# Building a small helical binder for a hemerythrin-like protein

A protein surface that mixes oily and polar groups poses an awkward chemical problem. A binder has to cover the oily parts, yet any polar group it buries along the way loses contact with water and needs a new partner. The site here, on a hemerythrin-like domain-containing protein from Rubricoccus marinus, sets flexible methionines beside histidines, arginines and a tryptophan.

Target sequence: MRGGMGEDMDTIHALLADHQAIERRVVDRSDGVETWTESDDPEVAARIREHVRQMDARLEDGRPIRRWDPLFAEIFEHADAITMEIEDTERGVRVVETSNDPYVVRLIQQHAHRAVSEFVDRGMDRAHEPTPLPEGY

Starting binder, 69 residues: MEDLSEDVRRALAREYRRRRRANGGRPLSDDEYWALYKLARERSGDPELDFLFVLAFIAAHLDREYDNQ

In silico complex, binder last:
């Protein structure tokens, strides 16, 4: 039970460092979001799959990360209301995140657009900045 | 909520400045931010210390201060 199991932070660091190799597509749903996060670099693709599963486990276990960020703090407060379905693709991962709570749907969509997509676009430069809650939330 | 003790904050600031001086005052690389995080994690004794929190601390308190001098 080794490899990167002990440090989710190693995986986060590696993906932020290689952010320019990551391709991402986000499609809003009425009940959540569907995303593809992929790379032509097989090592990056493997780390994307690992990262998504590490975050799913943290959500299931109530072990938050990035608690200083208002959006992440709020997401983890509502973890029980979020369903995450993960499917490997040839180049990475497809994720569908849903909720029956329309306020949680807004958190899911804000996270996909204003956090994860911005991390992919800007890497470490974005990672130190907080993410606002959705307008009117 | 995560926080850094005064001992950890001082150790991080000292190592940050040492690295900036050693590279001629240029911005630190991603690998150097990772090294600073590992110092903070070891010094704090918290194996769950959040890398992204330490990055935010460095940006808010160390990058800004150094770049404004």
């Amino acid at each position: 039970m080794r490899g990167g199991m002990g440090e989710d932070m190693d995986t986060i660091h590696a993906l932020l460092a290689d952010h320019q190799a990551i391709e991402r597509r986000v499609v809003d749903r009425s009940d959540g979001v569907e995303t593809w996060t992929e790379s032509d670099d097989p090592e990056v693709a493997a780390r994307i799959r690992e990262h998504v599963r590490q975050m799913d486990a943290r959500l299931e276990d109530g072990r938050p990360i990035r608690r200083w960020d208002p959006l992440f703090a709020e997401i983890f407060e509502h973890a029980d209301a979020i369903t995450m379905e993960i499917e490997d693709t040839e180049r990475g991962v497809r994720v569908v995140e849903t909720s029956n709570d329309p306020y949680v749907v807004r958190l899911i969509q804000q996270h996909a657009h204003r956090a994860v997509s911005e991390f992919v676009d800007r890497g470490m430069d974005r990672a130190h900045e907080p993410t606002p809650l959705p307008e009117g939330y | 909520m995560e926080d850094l003790s005064e001992d950890v904050r001082r150790a991080l600031a000292r190592e940050y400045r040492r690295r900036r001086r050693a590279n001629g005052g240029r911005p630190l690389s991603d690998d150097e931010y990772w090294a600073l995080y590992k110092l903070a994690r070891e010094r704090s004794g918290d194996p769950e210390l959040d890398f992204l929190f330490v990055l935010a601390f460095i940006a808010a308190h160390l990058d800004r201060e150094y770049d404004n001098q």

The structures and binding effects that follow all came from computation, and none was measured. In each round a script mutated the working design, meaning the best binder so far, and the variant was compared with it.

## Round 1: Y37→H

Y37→H altered the binder's second helix. The starting design could not be placed reliably on the target, so the tyrosine had no known partners.

The variant came out behind in the prediction and was dropped. Its placement was just as uncertain, leaving no contacts to explain the result.

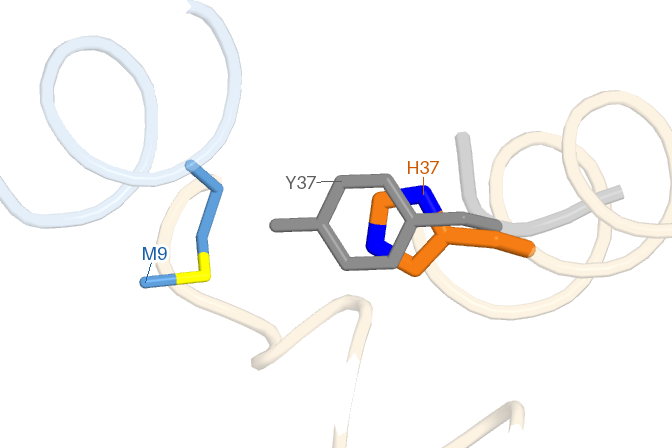
Binder mutation Y37→H near target M9, with the old side chain in gray, the new one in orange and target residues in blue. Here and below, any dashes link polar atoms that lie close in one sampled model; the discussion ignores those that don't recur across predictions.

## Round 2: D3→E/R17→L

D3→E lengthened an acidic side chain near the binder's N-terminus, and R17→L removed a charge from the first helix. Neither old residue had contacts that could be trusted.

Computed binding went up, and the pair entered the working design. Neither E3 nor L17 touched the target consistently, so the benefit may have been indirect, perhaps through the binder's own fold.

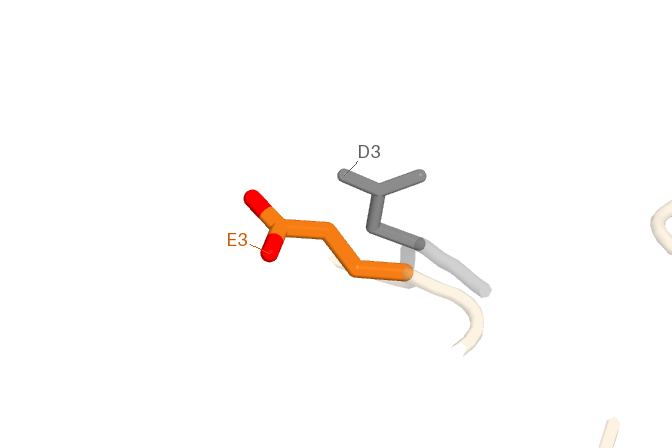
Binder mutation D3→E, with no target residue close enough to draw.

## Round 3: P47→L/L52→I

P47→L changed a binder loop residue that rested on target M5 and made a backbone-to-backbone hydrogen bond with target G6. L52→I reshaped a third-helix residue lying against target I12 and R66.

The variant fell far behind in the prediction and was discarded. It no longer had a well-defined position on the target, and this round alone could not say which mutation was responsible.

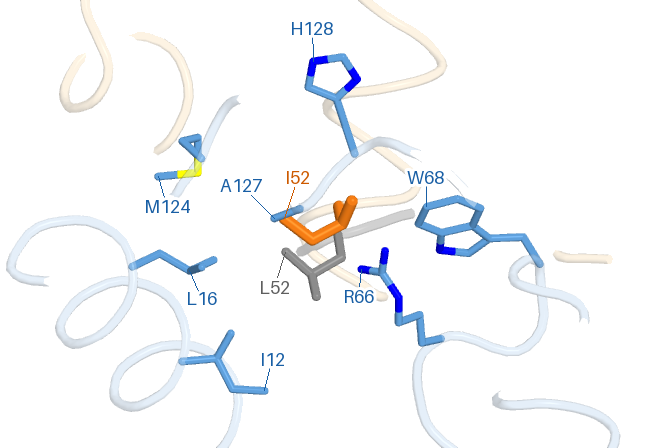
Binder mutation L52→I among target I12, L16, R66, W68, M124, A127 and H128.

## Round 4: P47→M/A56→I

P47→M put a flexible side chain in place of the proline beside target M5 and G6. A56→I enlarged a third-helix residue nestled against target W68 and H128.

Predicted binding was sharply reduced, and neither mutation was kept. The docking again became uncertain. Isoleucine may have been too bulky beside those two target rings, though the methionine could also have contributed.

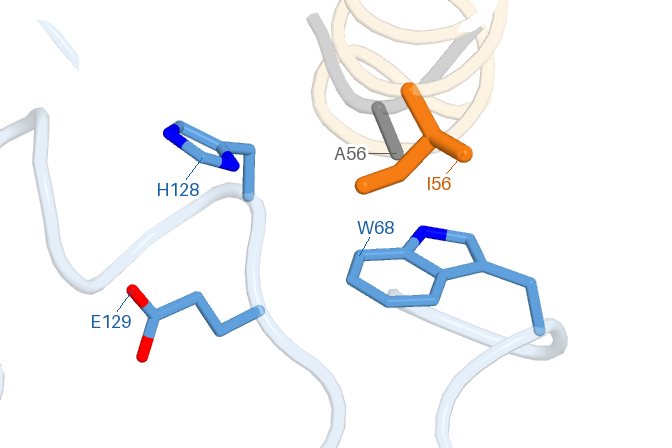
Binder mutation A56→I beside target W68, H128 and E129.

## Round 5: D30→M/F51→L

D30→M replaced a second-helix aspartate touching target M124. F51→L removed a third-helix aromatic ring that contacted target M9, H13 and M124.

This pair was inferior by the score and was set aside. No dependable binding mode emerged. Leucine may not span the patch as a broad phenyl ring does, but its effect could not be separated from that of D30→M.

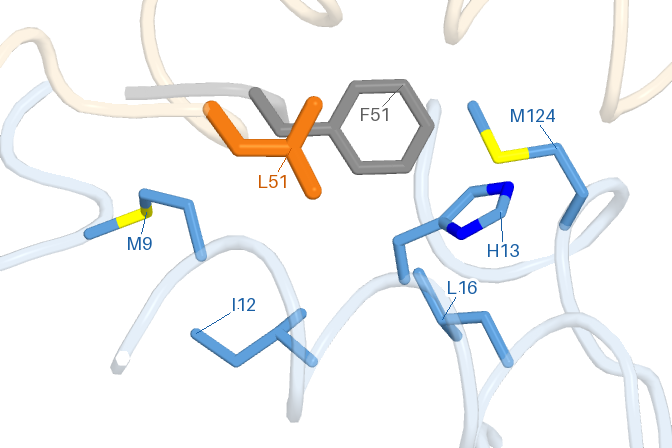
Binder mutation F51→L among target M9, I12, H13, L16 and M124.

## Round 6: L52→I

L52→I was now made alone, at the binder position lying against target I12 and R66.

The mutation was predicted to destabilize the complex severely, so the leucine stayed. The binder lost its defined placement, showing that this change could by itself have accounted for round 3. The two residues are isomers, which suggests that the trouble lay in isoleucine's particular shape.

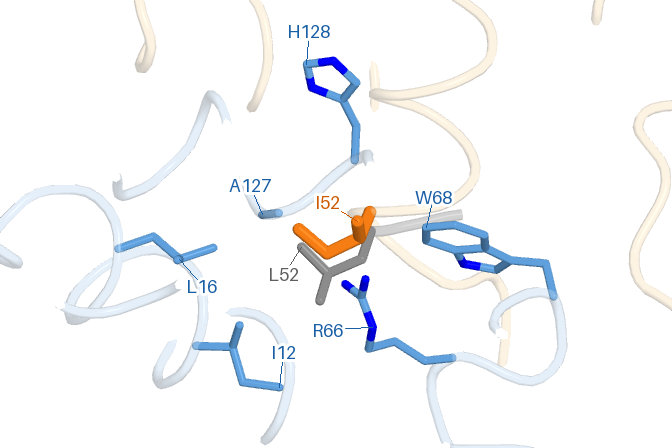
Binder mutation L52→I near target I12, L16, R66, W68, A127 and H128.

## Round 7: P47→I

P47→I returned to the loop proline, with its contact to target M5 and its backbone hydrogen bond to target G6.

This variant came out far ahead in the prediction and became the working design. Curiously, I47 only grazed target M5 and G6. Elsewhere, binder D50 gained contact with target M9 and binder L55 with target A127, while binder Y37 lost touch with target M9. Removing proline's ring may have let the loop settle differently and reseat the neighboring helix.

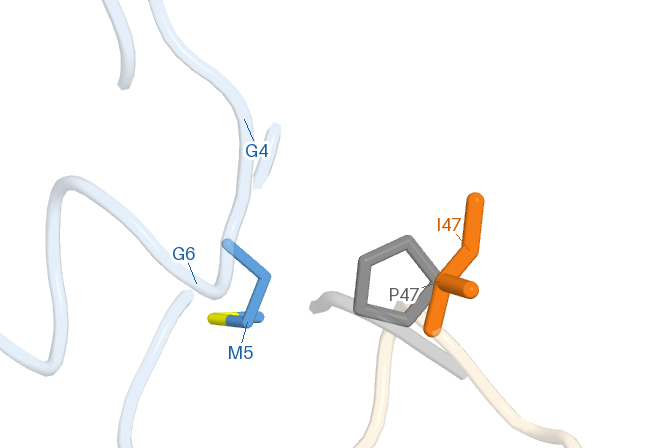
Binder mutation P47→I beside target G4, M5 and G6.

## Round 8: D30→S/E48→D/L52→T

D30→S changed the aspartate against target M124, and E48→D shortened a loop residue that just brushed target M5. L52→T replaced the leucine that contacted target I12 and R66 and hydrogen-bonded through its backbone to target W68.

Predicted binding improved, and all three were carried forward. Binder S30 kept the contact with target M124 and hydrogen-bonded to target H13 through both backbone and side chain. Binder D48 settled against target M5, and binder T52 hydrogen-bonded to target R66 and W68. Binder Y37 regained target M9, while binder L55 slipped off target A127.

Small hydroxyl side chains can satisfy polar partners without taking much room, which plausibly helped here, although no single mutation could be credited.

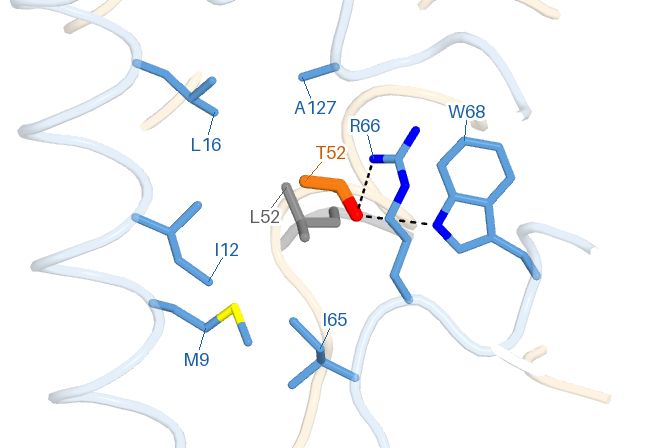
Binder mutation L52→T among target M9, I12, L16, I65, R66, W68 and A127.

## Round 9: S30→E/F53→R

S30→E replaced the serine that bonded to target H13 and touched target M124. F53→R put a positive charge where a third-helix ring had leaned on target W68.

Computed binding dropped steeply, and the working design stood. The variant could not be positioned with confidence. Glutamate may have been too long to reproduce serine's bonds, and arginine may have been unwelcome near the target's own R66 and R67.

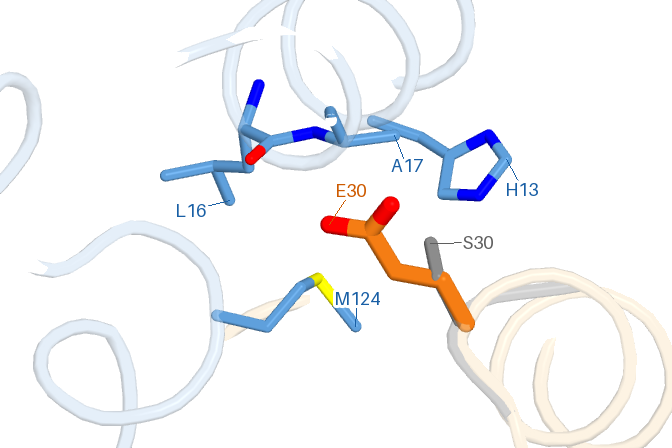
Binder mutation S30→E, laid onto the earlier design's pose, near target H13, L16, A17 and M124.

## Round 10: F53→V

F53→V swapped the binder ring against target W68 for a small, branched hydrocarbon.

By the score the variant was much inferior, and it was rejected. V53 hardly reached target W68, and a new contact between binder D50 and target I65 did not compensate. Valine was probably too short to cover the tryptophan, and its branching next to the backbone also suits helices poorly.

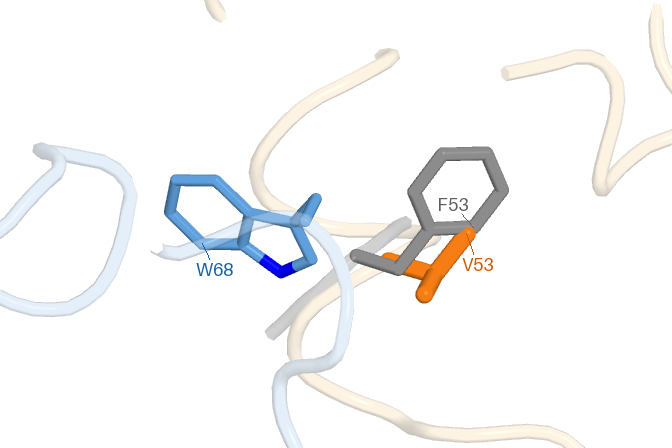
Binder mutation F53→V beside target W68.

## Round 11: D50→N/F51→L

D50→N neutralized a binder loop aspartate that hydrogen-bonded to the backbone of target R66. F51→L again removed the ring lying across target M9, H13 and M124.

Together they were predicted to destabilize the complex strongly, and both were dropped. No reliable placement remained. An amide generally accepts hydrogen bonds more weakly than a carboxylate, so either change could have mattered. F51→L had now appeared in two losing variants, though never alone.

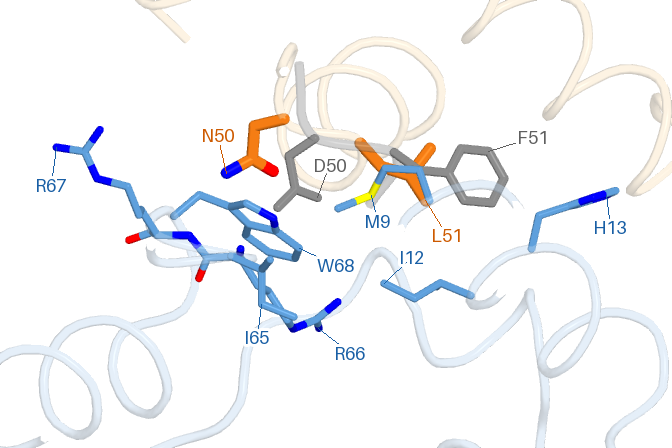
Binder mutations D50→N/F51→L, laid onto the earlier design's pose, near target M9, I12, H13, I65, R66, R67 and W68.

## Round 12: F53→L/A59→V

F53→L offered target W68 another aliphatic side chain in place of the phenyl ring. A59→V enlarged a third-helix residue touching target H128.

The pair came out ahead in the prediction and joined the working design. L53 and V59 kept their respective partners. Binder E2 gained a hydrogen bond to the backbone of target R67, binder I47 closed onto target G6, and binder F51 reached target L16.

Leucine extends farther than valine, which may explain how it held a contact that V53 had nearly lost. The gain itself could have come from either mutation.

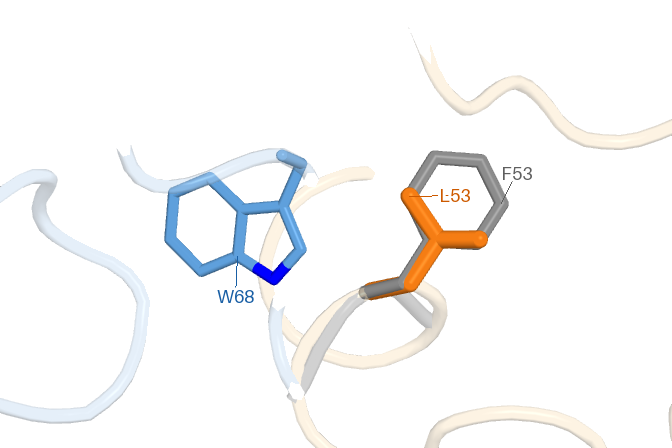
Binder mutation F53→L beside target W68.

## Round 13: D50→E/T52→V

D50→E lengthened the aspartate bonded to the backbone of target R66. T52→V changed the threonine that hydrogen-bonded to target R66 and W68 and also lay against that tryptophan.

Predicted binding was greatly reduced, so neither was retained. The binder's position became uncertain. Valine mimics threonine's shape but lacks its hydroxyl, and glutamate moves the carboxylate outward by one carbon. Either could have disrupted bonding to this target loop.

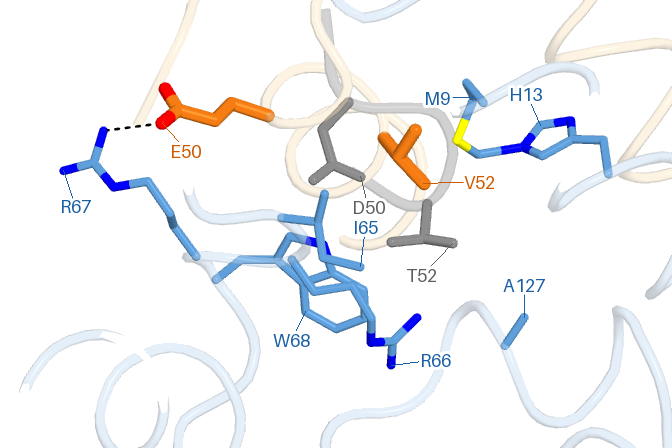
Binder mutations D50→E/T52→V near target M9, H13, I65, R66, R67, W68 and A127.

## Round 14: S30→Y/V59→L

S30→Y put a large ring in place of the serine at target H13 and M124. V59→L extended the side chain touching target H128.

Computed binding went down a long way, and the variant was discarded. Y30 lay against target L16, A17 and M124 but made no hydrogen bonds to target H13, while L59 still touched target H128. Binder E2 lost its bonds to the backbone of target R67 and W68, and binder I47 left target G6. Such distant losses suggest that the added bulk shifted the whole binder.

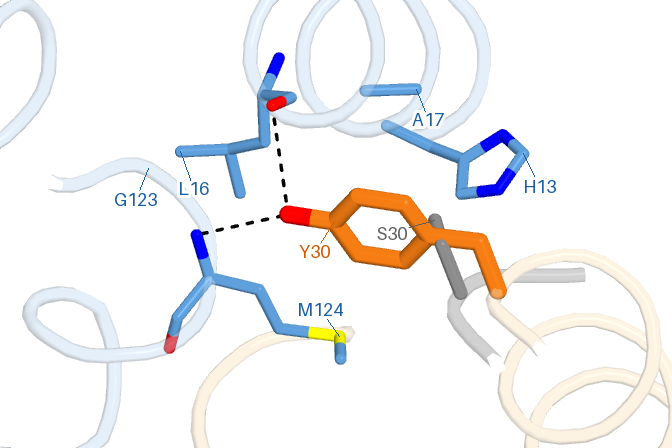
Binder mutation S30→Y among target H13, L16, A17, G123 and M124.

## Round 15: D31→H/L53→I

D31→H changed a second-helix residue that only skimmed target H13. L53→I moved the branch point of the side chain resting on target W68.

The result was far inferior by the score and was not kept. Both new residues made much the same contacts as the old ones, but binder E2 lost its bonds to the backbone of target R67 and W68, and binder F51 lost target L16. Isoleucine branches next to the backbone, as the valine of round 10 did, so that shape may fit poorly here. D31→H remained a possible cause too.

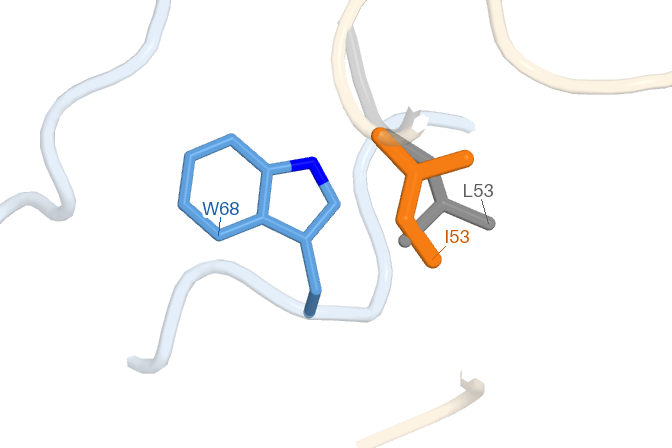
Binder mutation L53→I beside target W68.

## Round 16: L49→E

L49→E introduced a negative charge at a binder loop position that had only a glancing contact with target M9.

The variant finished far behind in the prediction, and the leucine stayed. No trustworthy docking was found. So light a contact does not explain so large a loss, and the leucine may instead have helped hold the binder's loop in shape.

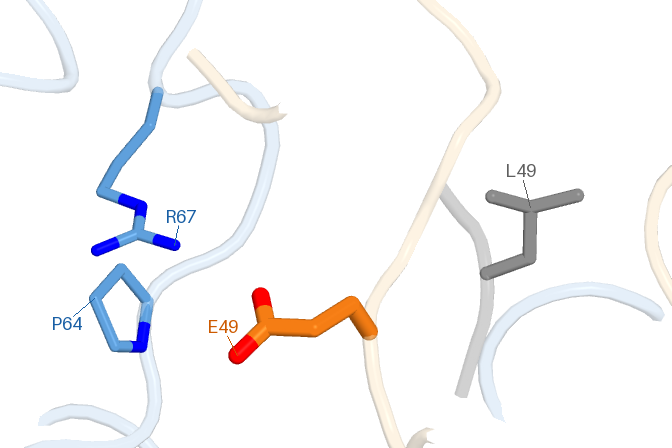
Binder mutation L49→E, laid onto the earlier design's pose, near target P64 and R67.

## The final design

The best design overall was the one from round 12, carrying D3→E/R17→L/D30→S/P47→I/E48→D/L52→T/F53→L/A59→V. Its predicted binding was far better than that of the start, and its interface was modelled with confidence.

Final binder: MEELSEDVRRALAREYLRRRRANGGRPLSSDEYWALYKLARERSGDIDLDFTLVLAFIVAHLDREYDNQ

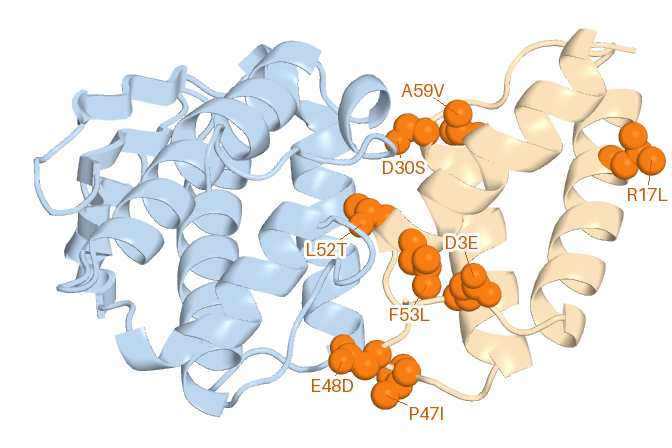
The final complex, with the target in pale blue, the binder in pale orange and the side chains that differ from the start as orange spheres.

## What this target wants

The predictions favored broad hydrophobic cover over the target's helices. Binder F51 spanned target M9, H13, L16 and M124, with the aromatic Y33, W34 and Y37 covering nearby surface. Along the third helix, binder L53, L55, A56 and V59 together met target W68, M124, A127 and H128. The favored pattern was leucine at binder position 53, a small residue at 56 and a modest one at 59.

Around that core, the predictions favored short polar side chains: binder S30 for target H13, binder D50 for the backbone of target R66, and binder T52 for target R66 and W68. Binder D48 formed a salt bridge with target R58, binder E2 bonded to the backbone of target R67 and W68, and binder R41 to that of target G6. In the binder's loop, isoleucine was preferred to proline at 47, and leucine to glutamate at 49.

The clearest things to avoid, each predicted to be very costly alone, were L52→I, F53→V and L49→E. Larger residues at binder positions 30 and 56, loss of the ring at 51, and replacements for D50 or T52 also fared badly in the predictions, though only alongside other mutations. Even changes that look conservative deserve caution at this site.